User: A tryptophan in a loop near the N-terminus of NapD, a chaperone from Alphaproteobacteria, borders a site made mostly of β-strands. I have a 74-residue minibinder for that site.

Target: MSDPRWHVSSAVVTVADGAWQEVRRLVEAIDGVEVHGGDDTRLIVTIEGTSTGQLGDKLTEINLMEGVLAANMVFEHAEEPEETTCHST

Starting binder: NNLSKAERRVQAKESHAPVLLALLRFKSENGPVSVKELLEAKIVQEAYEKARPWFESNGIMLEEFIRNFLRAVQ

The predicted pose of the binder on its target:
């Protein structure tokens, strides 16, 4: 059984007026999601997981939160699989 | 070359998140901005220089990253 690939994305979460603290708390509770800052109306988050589908599921969960107006991915990156055994030295 | 999986993953997040924060800060302070204005902004360039090894190692173009950012913040 090979290790799953590691995926990370970053997203901008736009929040409704007055919802910033509650949304931050809910977002931070999702496994693999971290809040890195923001402004008055937006949060910058990173989302990590083991597949593009998992990142999308977490992004969907954020989009469905009370007080979230939008959550849009900026970038997604996947690590190369570790089972690759060739190394240049 | 001694970075563990966990360390590489922290490095990835700590490299690109500050670039996003710089983009957001510049846009928040200036309102409507273009890709070119964000590319040329000092705060963005300073964050990118610190993250440049990660962007370059992974083939990520700053200009495309900025375009995606603008799309995301509409």
């Amino acid at each position: 059984m090979s290790d799953p690939r590691w995926h990370v994305s970053s997203a901008v979460v736009t929040v409704a007026d007055g919802a910033w603290q509650e949304v931050r708390r809910l977002v931070e509770a999702i496994d693999g999601v971290e809040v890195h800052g923001g402004d008055d109306t937006r949060l910058i988050v990173t989302i990590e997981g083991t597949s593009t589908g998992q990142l999308g599921d977490k992004l969907t969960e954020i989009n469905l939160m009370e007080g979230v107006l939008a959550a849009n991915m900026v970038f997604e990156h996947a690590e190369e699989p570790e089972e690759t055994t060739c190394h240049s030295t | 070359n001694n970075l563990s999986k966990a360390e590489r993953r922290v490095q990835a997040k700590e490299s690109h998140a500050p670039v996003l924060l710089a983009l957001l800060r510049f846009k928040s302070e200036n309102g409507p901005v273009s890709v070119k204005e964000l590319l040329e902004a000092k705060i963005v360039q300073e964050a990118y220089e610190k993250a440049r090894p990660w962007f370059e190692s992974n083939g990520i173009m700053l200009e495309e990253f900025i375009r995606n950012f603008l799309r995301a913040v509409q």

How do they fit together?

Expert: Every structure and every effect on binding here is computed, not measured. The binder's helix 1 runs from that tryptophan, Trp6, and its acidic neighbors across the target's strands to Asp39. Helix 3 and the following loop meet target Phe75 and His77, while helix 4 covers target Val12 and Val74.

User: What happens with R25P and K36E?

Expert: The variant ranks worse, so the starting design remains the current lead. Neither position, in helices 1 and 2 respectively, holds a steady target contact before or after. Binder Ala12 and His16 even gain contacts, so the interface doesn't explain the decline. Proline may disturb helix 1, but its effect can't be separated from the charge reversal.

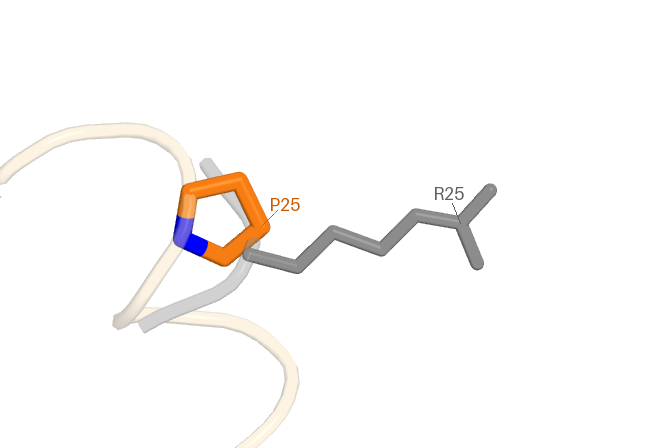
R25P, with the old side chain gray and the new one orange; target residues, blue in close-ups, are too distant to appear here. The close-ups each come from a single predicted structure, whose polar contacts are dashed; the description keeps to bonds found in a majority of the models.

User: How about R9L with L24Y?

Expert: The modelled interface deteriorates sharply. In helix 1, Leu9 still rests against target Trp6 but loses arginine's salt bridge to Glu79. Tyr24 hydrogen-bonds to target Asp39 while giving up leucine's contact with Gly38, and helix 4 loses contacts too. Either the missing charge or the bulkier ring could be responsible.

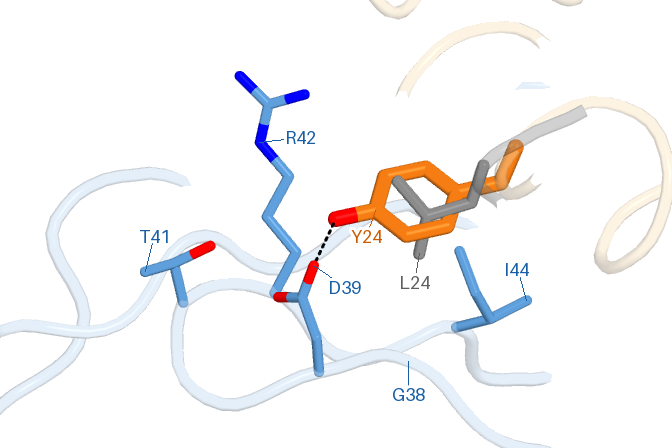
L24Y beside target Gly38, Asp39, Arg42 and Ile44.

User: And K13S alone?

Expert: It is disfavored by the calculation. Lys13, in helix 1, lies against target Thr46 and forms salt bridges with Glu34 and Glu48, whereas serine only grazes Val8. That acidic patch appears to want a long, positively charged side chain.

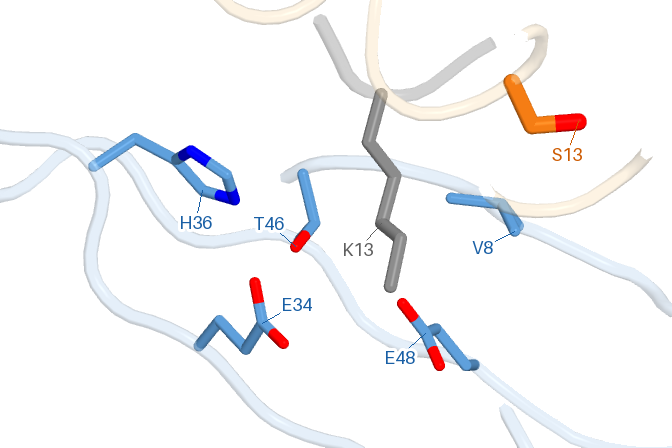
K13S with target Val8, Glu34, Thr46 and Glu48.

User: What does L20W do?

Expert: It makes the design far less likely to bind, by the model. Leu20 sits in helix 1 against the hydrophobic target residues Ile44 and Val74. The tryptophan variant can't be placed reliably, so there are no new contacts to interpret. Its large, rigid ring may simply not fit.

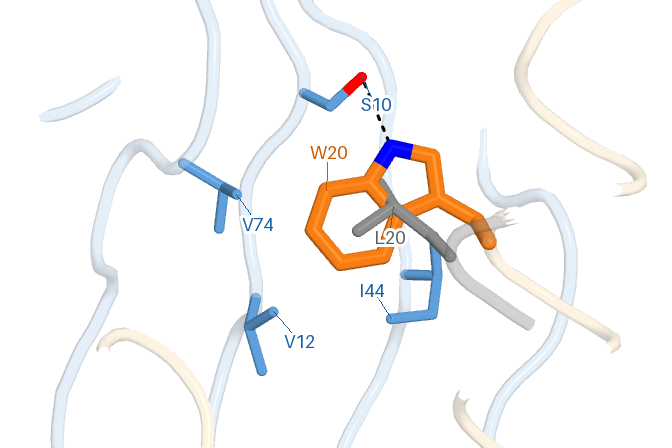
L20W among target Ser10, Val12, Ile44 and Val74.

User: What about N58Y and I60V?

Expert: The ranking hardly moves, and neither mutation is kept. Tyr58, in helix 3, still touches target His77 but lacks asparagine's hydrogen bond, and binder Trp54 loses touch with that histidine. In the loop, Val60 meets target Phe75 as isoleucine did. This edge seems to tolerate some rearrangement.

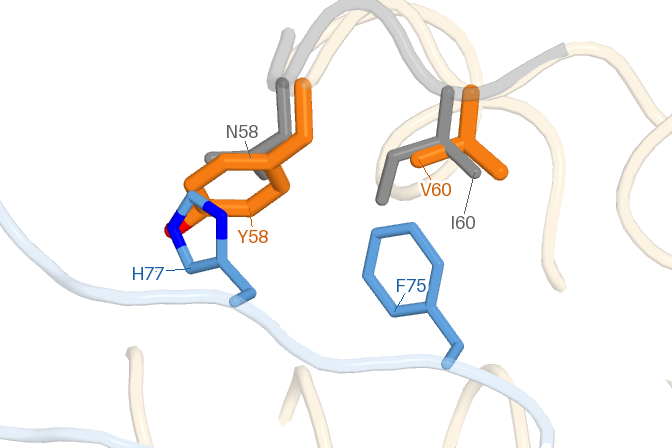
N58Y and I60V next to target Phe75 and His77.

User: How do H16M and W54F fare together?

Expert: The modelled interface improves, and this variant becomes the current lead. His16, in helix 1, only brushed the target, but methionine settles against Val8, Ser10 and Phe75. In helix 3, Phe54 keeps target His77 and lets go of Phe75. A flexible, nonpolar chain plausibly suits the space between Val8 and Phe75, although the credit belongs to the pair.

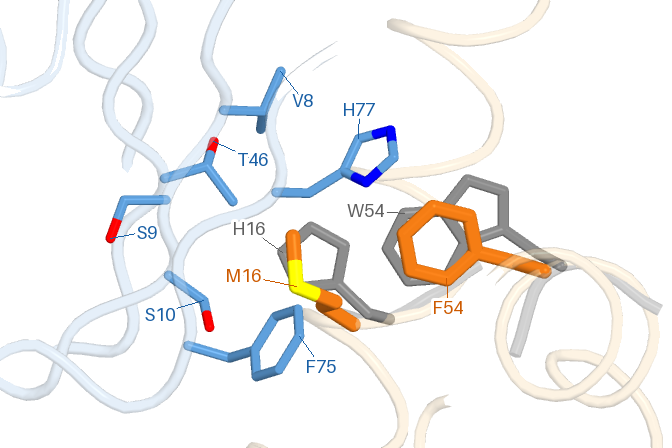
H16M and W54F with target Val8, Ser10, Phe75 and His77.

User: What if L24K and N68Y are added to that?

Expert: The result ranks far worse. Lys24 gains a salt bridge to target Asp39 but loses leucine's contact with Arg42, whose positive charge may repel it. In helix 4, Tyr68 lies against target Val74 and Phe75 without asparagine's hydrogen bond to the Val74 backbone. A new salt bridge evidently doesn't guarantee a net gain.

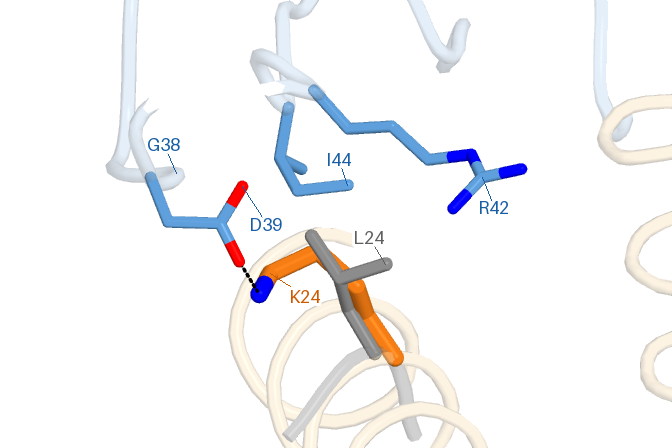
L24K near target Gly38, Asp39, Arg42 and Ile44.

User: And R9T, M16L and F65Q?

Expert: The calculation disfavors them. Thr9 hydrogen-bonds to target Trp6 but forfeits the Glu79 salt bridge. Leu16 keeps only Phe75 of methionine's partners, and Gln65, in helix 4, loses phenylalanine's contact with target Val74. Thinner hydrophobic coverage is a likely contributor, though no mutation is isolated.

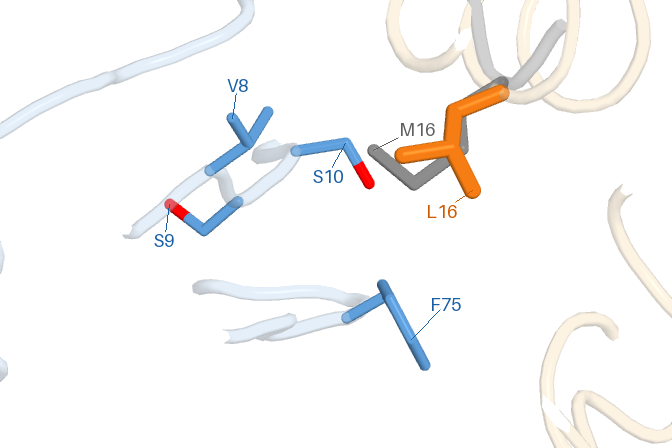
M16L with target Val8, Ser9, Ser10 and Phe75.

User: What does K36R do?

Expert: It ranks about level with the current lead and isn't carried forward. The swap preserves the charge at a helix 2 position where neither side chain steadily engages the target.

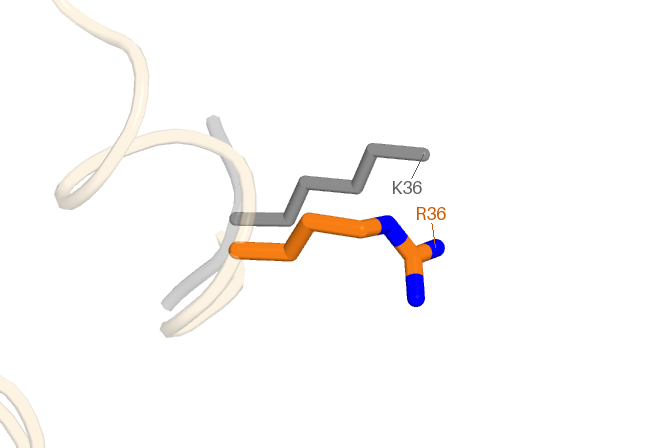
K36R, with no target residue near enough to draw.

User: How about K5A with V73A?

Expert: The modelled interface is about as good as before, so the current lead stays. Ala5, in helix 1, touches target Asp3 without lysine's salt bridge. Ala73, in helix 4, loses target Val12 but keeps the backbone hydrogen bond to Arg42, which needs no particular side chain. Binder Arg8 also takes over the Glu79 salt bridge from Arg9, suggesting that this charged end can adapt.

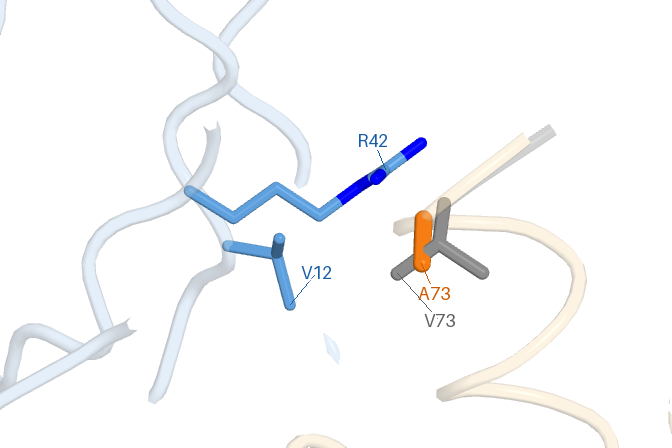
V73A beside target Val12 and Arg42.

User: What comes of M16K and F65V?

Expert: By the model, this variant is less likely to bind. Lys16 hydrogen-bonds to the backbone of target Val8 and Phe75 but loses Ser10, while the smaller Val65 no longer reaches Val74. Salt bridges to target Asp3 and Glu79 also disappear. Placing a charge among nonpolar groups may cost more than the hydrogen bonds return, and removing the ring may add to that.

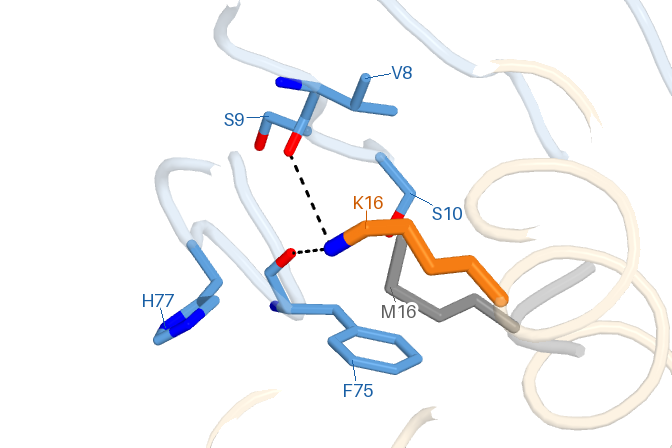
M16K with target Val8, Ser10, Phe75 and His77.

User: And A12M, M16H and V73E?

Expert: They are strongly disfavored by the calculation. Met12, in helix 1, adds target Ser9 to alanine's Val8 contact. His16 hydrogen-bonds to Ser10 but loses methionine's hold on Val8. Glu73 forms a salt bridge with target Arg42, while the backbone hydrogen bond and the contact with target Val12 vanish. The new polar pairings may be poor substitutes for what they replace.

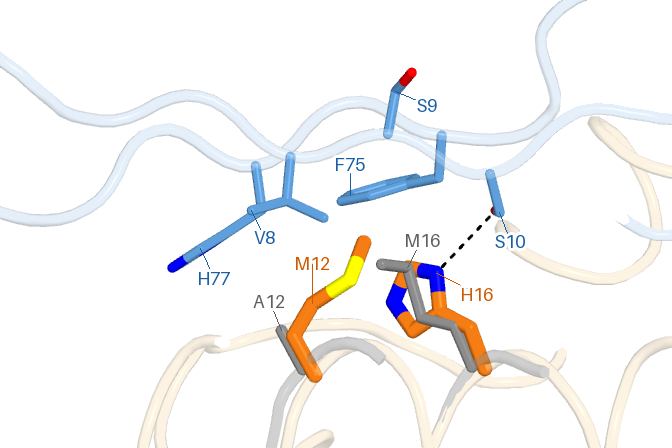
M16H and A12M near target Val8, Ser9, Ser10 and Phe75.

User: What about L20M?

Expert: The calculation has no real preference, and leucine stays. Methionine keeps target Ile44 and Val74 and also reaches Ser10 and Ala11, while binder Ala12 loses Val8. A flexible aliphatic chain seems acceptable here, but touching more residues brings no predicted benefit.

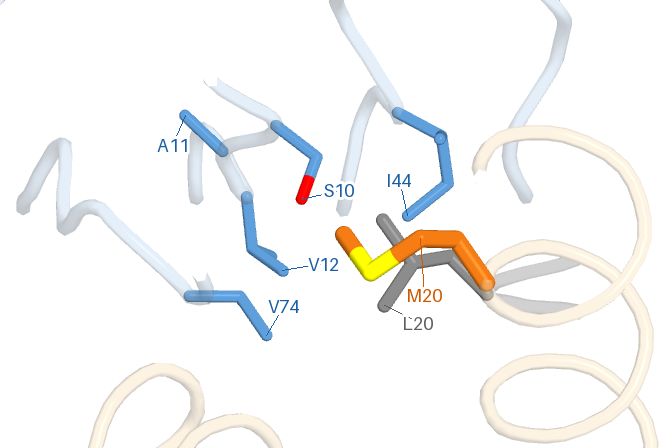
L20M among target Ser10, Ala11, Ile44 and Val74.

User: How does A12V fare?

Expert: It ranks better and joins H16M and W54F in the current lead. Alanine touched target Val8, whereas valine rests against the rings of Trp6 and His77, and neighboring binder Lys13 picks up Val8. Since this mutation comes alone, the gain is its own, probably because a little more nonpolar bulk spans the gap to both rings.

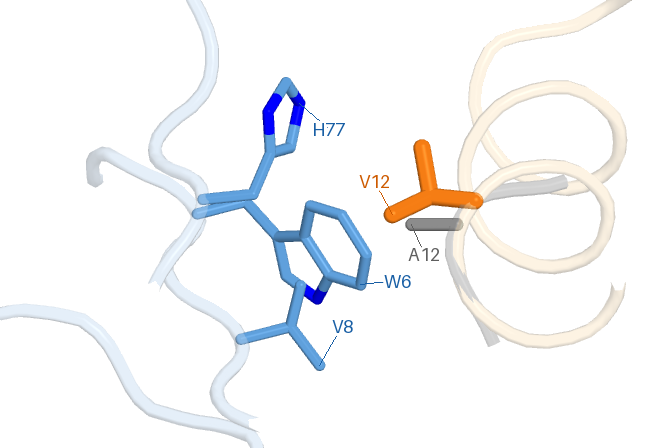
A12V with target Trp6, Val8 and His77.

User: What happens with L20Y and A72Q?

Expert: The modelled interface deteriorates badly. Tyr20 retains leucine's partners and hydrogen-bonds to the backbone of target Val12, but binder Phe69 loses that residue and binder Ser28 loses its bond to Asp39. In helix 4, Gln72 only skims the surface, where alanine sat against target Val12 and made a backbone hydrogen bond to Asn72. Either larger side chain could be propping the binder away.

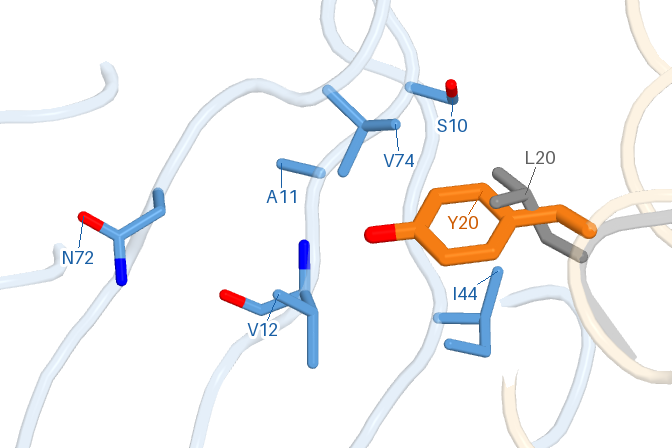
L20Y beside target Ser10, Val12, Ile44 and Val74.

User: And V12I, L21W and F69V?

Expert: That combination ranks far worse. Ile12 keeps valine's partners. Trp21, in helix 1, leaves target His36 and Gly37 for Gly38 and Asp39, and binder Leu24 loses both of those along with Arg42. Val69, in helix 4, touches target Val74 instead of Val12. Tryptophan may be crowding out Leu24, although the other mutations could contribute.

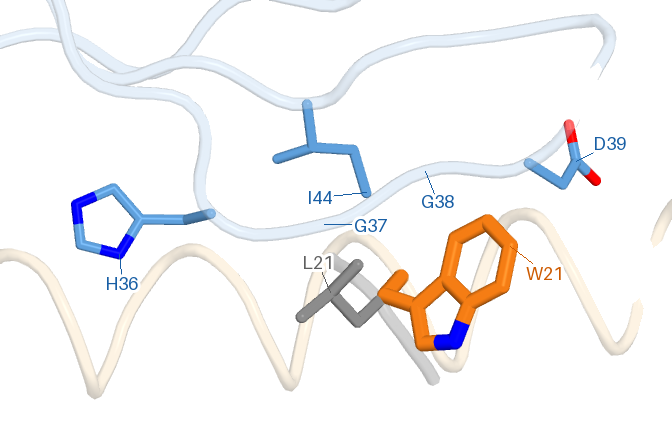
L21W with target His36, Gly37, Gly38, Asp39 and Ile44.

User: What about L21M with I60H?

Expert: Binding becomes much less likely, by the model. Met21 meets target His36, Gly37 and Ile44 just as leucine did, and His60 keeps Phe75 while adding a hydrogen bond to His77. Elsewhere, binder Met16 trades Val8 for Ser9, and Ala72 loses its backbone bond to target Asn72. These modest shifts don't explain so large a drop.

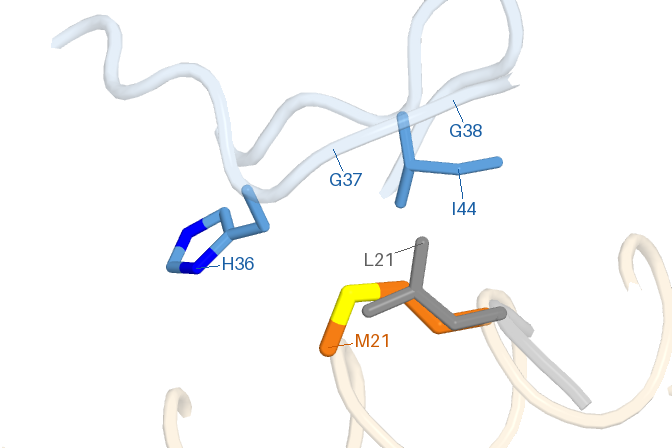
L21M near target His36, Gly37 and Ile44.

User: How do K5Y, V12F and M16V turn out?

Expert: The calculation heavily disfavors them. Tyr5 exchanges the salt bridge with target Asp3 for contact with Pro4. Phe12 spreads over Trp6, Val8, Ser9, Thr46 and Phe75, while binder Lys13 loses Val8 and Thr46, and the short Val16 scarcely reaches Ser10. The ring seems to take over its neighbors' surface without making up for their lost packing.

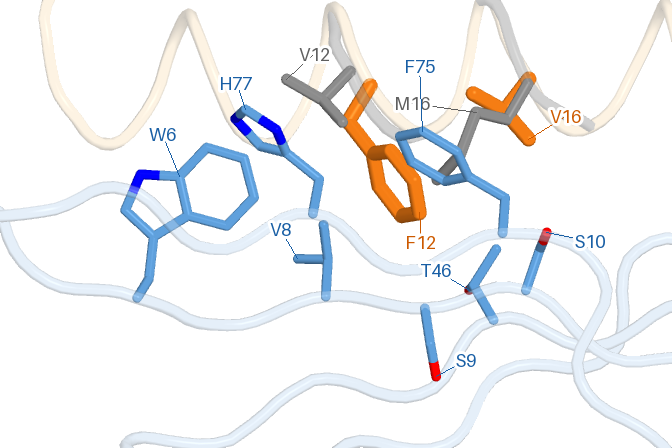
V12F and M16V with target Trp6, Val8, Ser10, Thr46 and Phe75.

User: And N1S, P18I and V73Y?

Expert: The modelled interface improves, making this the current lead. Position 1, at the N-terminus, and position 18, in helix 1, have no steady target contact before or after. Tyr73 loses target Val12 but keeps both the packing and the backbone hydrogen bond with Arg42. The contacts offer no clear cause. Removing proline may steady the helix, or the aromatic ring may suit arginine's charged group, but neither is tested alone.

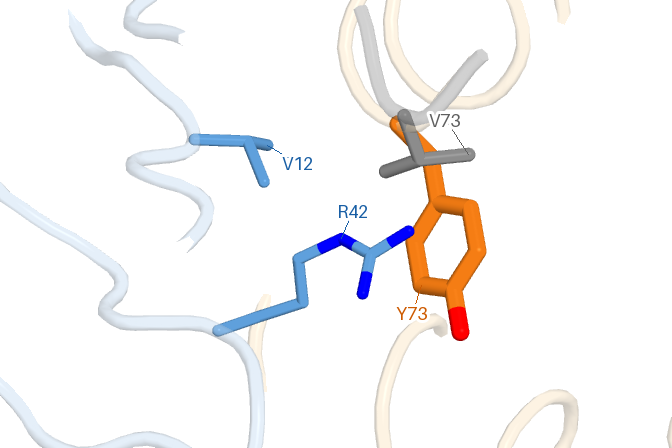
V73Y beside target Val12 and Arg42.

User: Which design is best overall?

Expert: That one, carrying N1S, A12V, H16M, P18I, W54F and V73Y. It ranks far better than the start, and its interface is predicted with confidence.

Final binder: SNLSKAERRVQVKESMAIVLLALLRFKSENGPVSVKELLEAKIVQEAYEKARPFFESNGIMLEEFIRNFLRAYQ

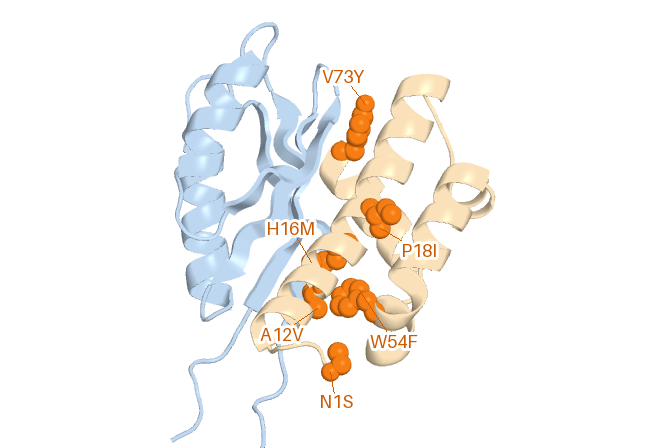
The final complex, with the target pale blue, the binder pale orange and side chains that differ from the start as orange spheres.

User: So what does this target want from a binder?

Expert: The predictions favor a helix that lays moderately sized nonpolar side chains across the strands. On the binder, that means valine at 12 against Trp6 and His77, methionine at 16 between Val8 and Phe75, and leucine or methionine at 20 over Ile44 and Val74. Leucines at 21 and 24 cover the target from His36 to Asp39. Alongside them, the predictions favor positive charge, most clearly Lys13 for target Glu34 and Glu48, and probably an arginine within reach of Glu79.

In helix 4, the best design keeps Phe65 and Phe69 against the target's hydrophobic residues, Asn68 bonded to the Val74 backbone, and a small Ala72. Positions 72 and 73 also supply backbone hydrogen bonds, and 73 accepts valine, alanine or tyrosine. Only positions 12, 13 and 20 at the interface were changed alone, so the other preferences are less certain.

The calculations argue against shortening Lys13 or putting an aromatic ring at 20. More tentatively, they argue against rings at 12, 21 and 24, charges at 16, 24 and 73, shrinking Phe65, and proline within helix 1. An added hydrogen bond or salt bridge is no reason to expect a gain if the surrounding packing is lost.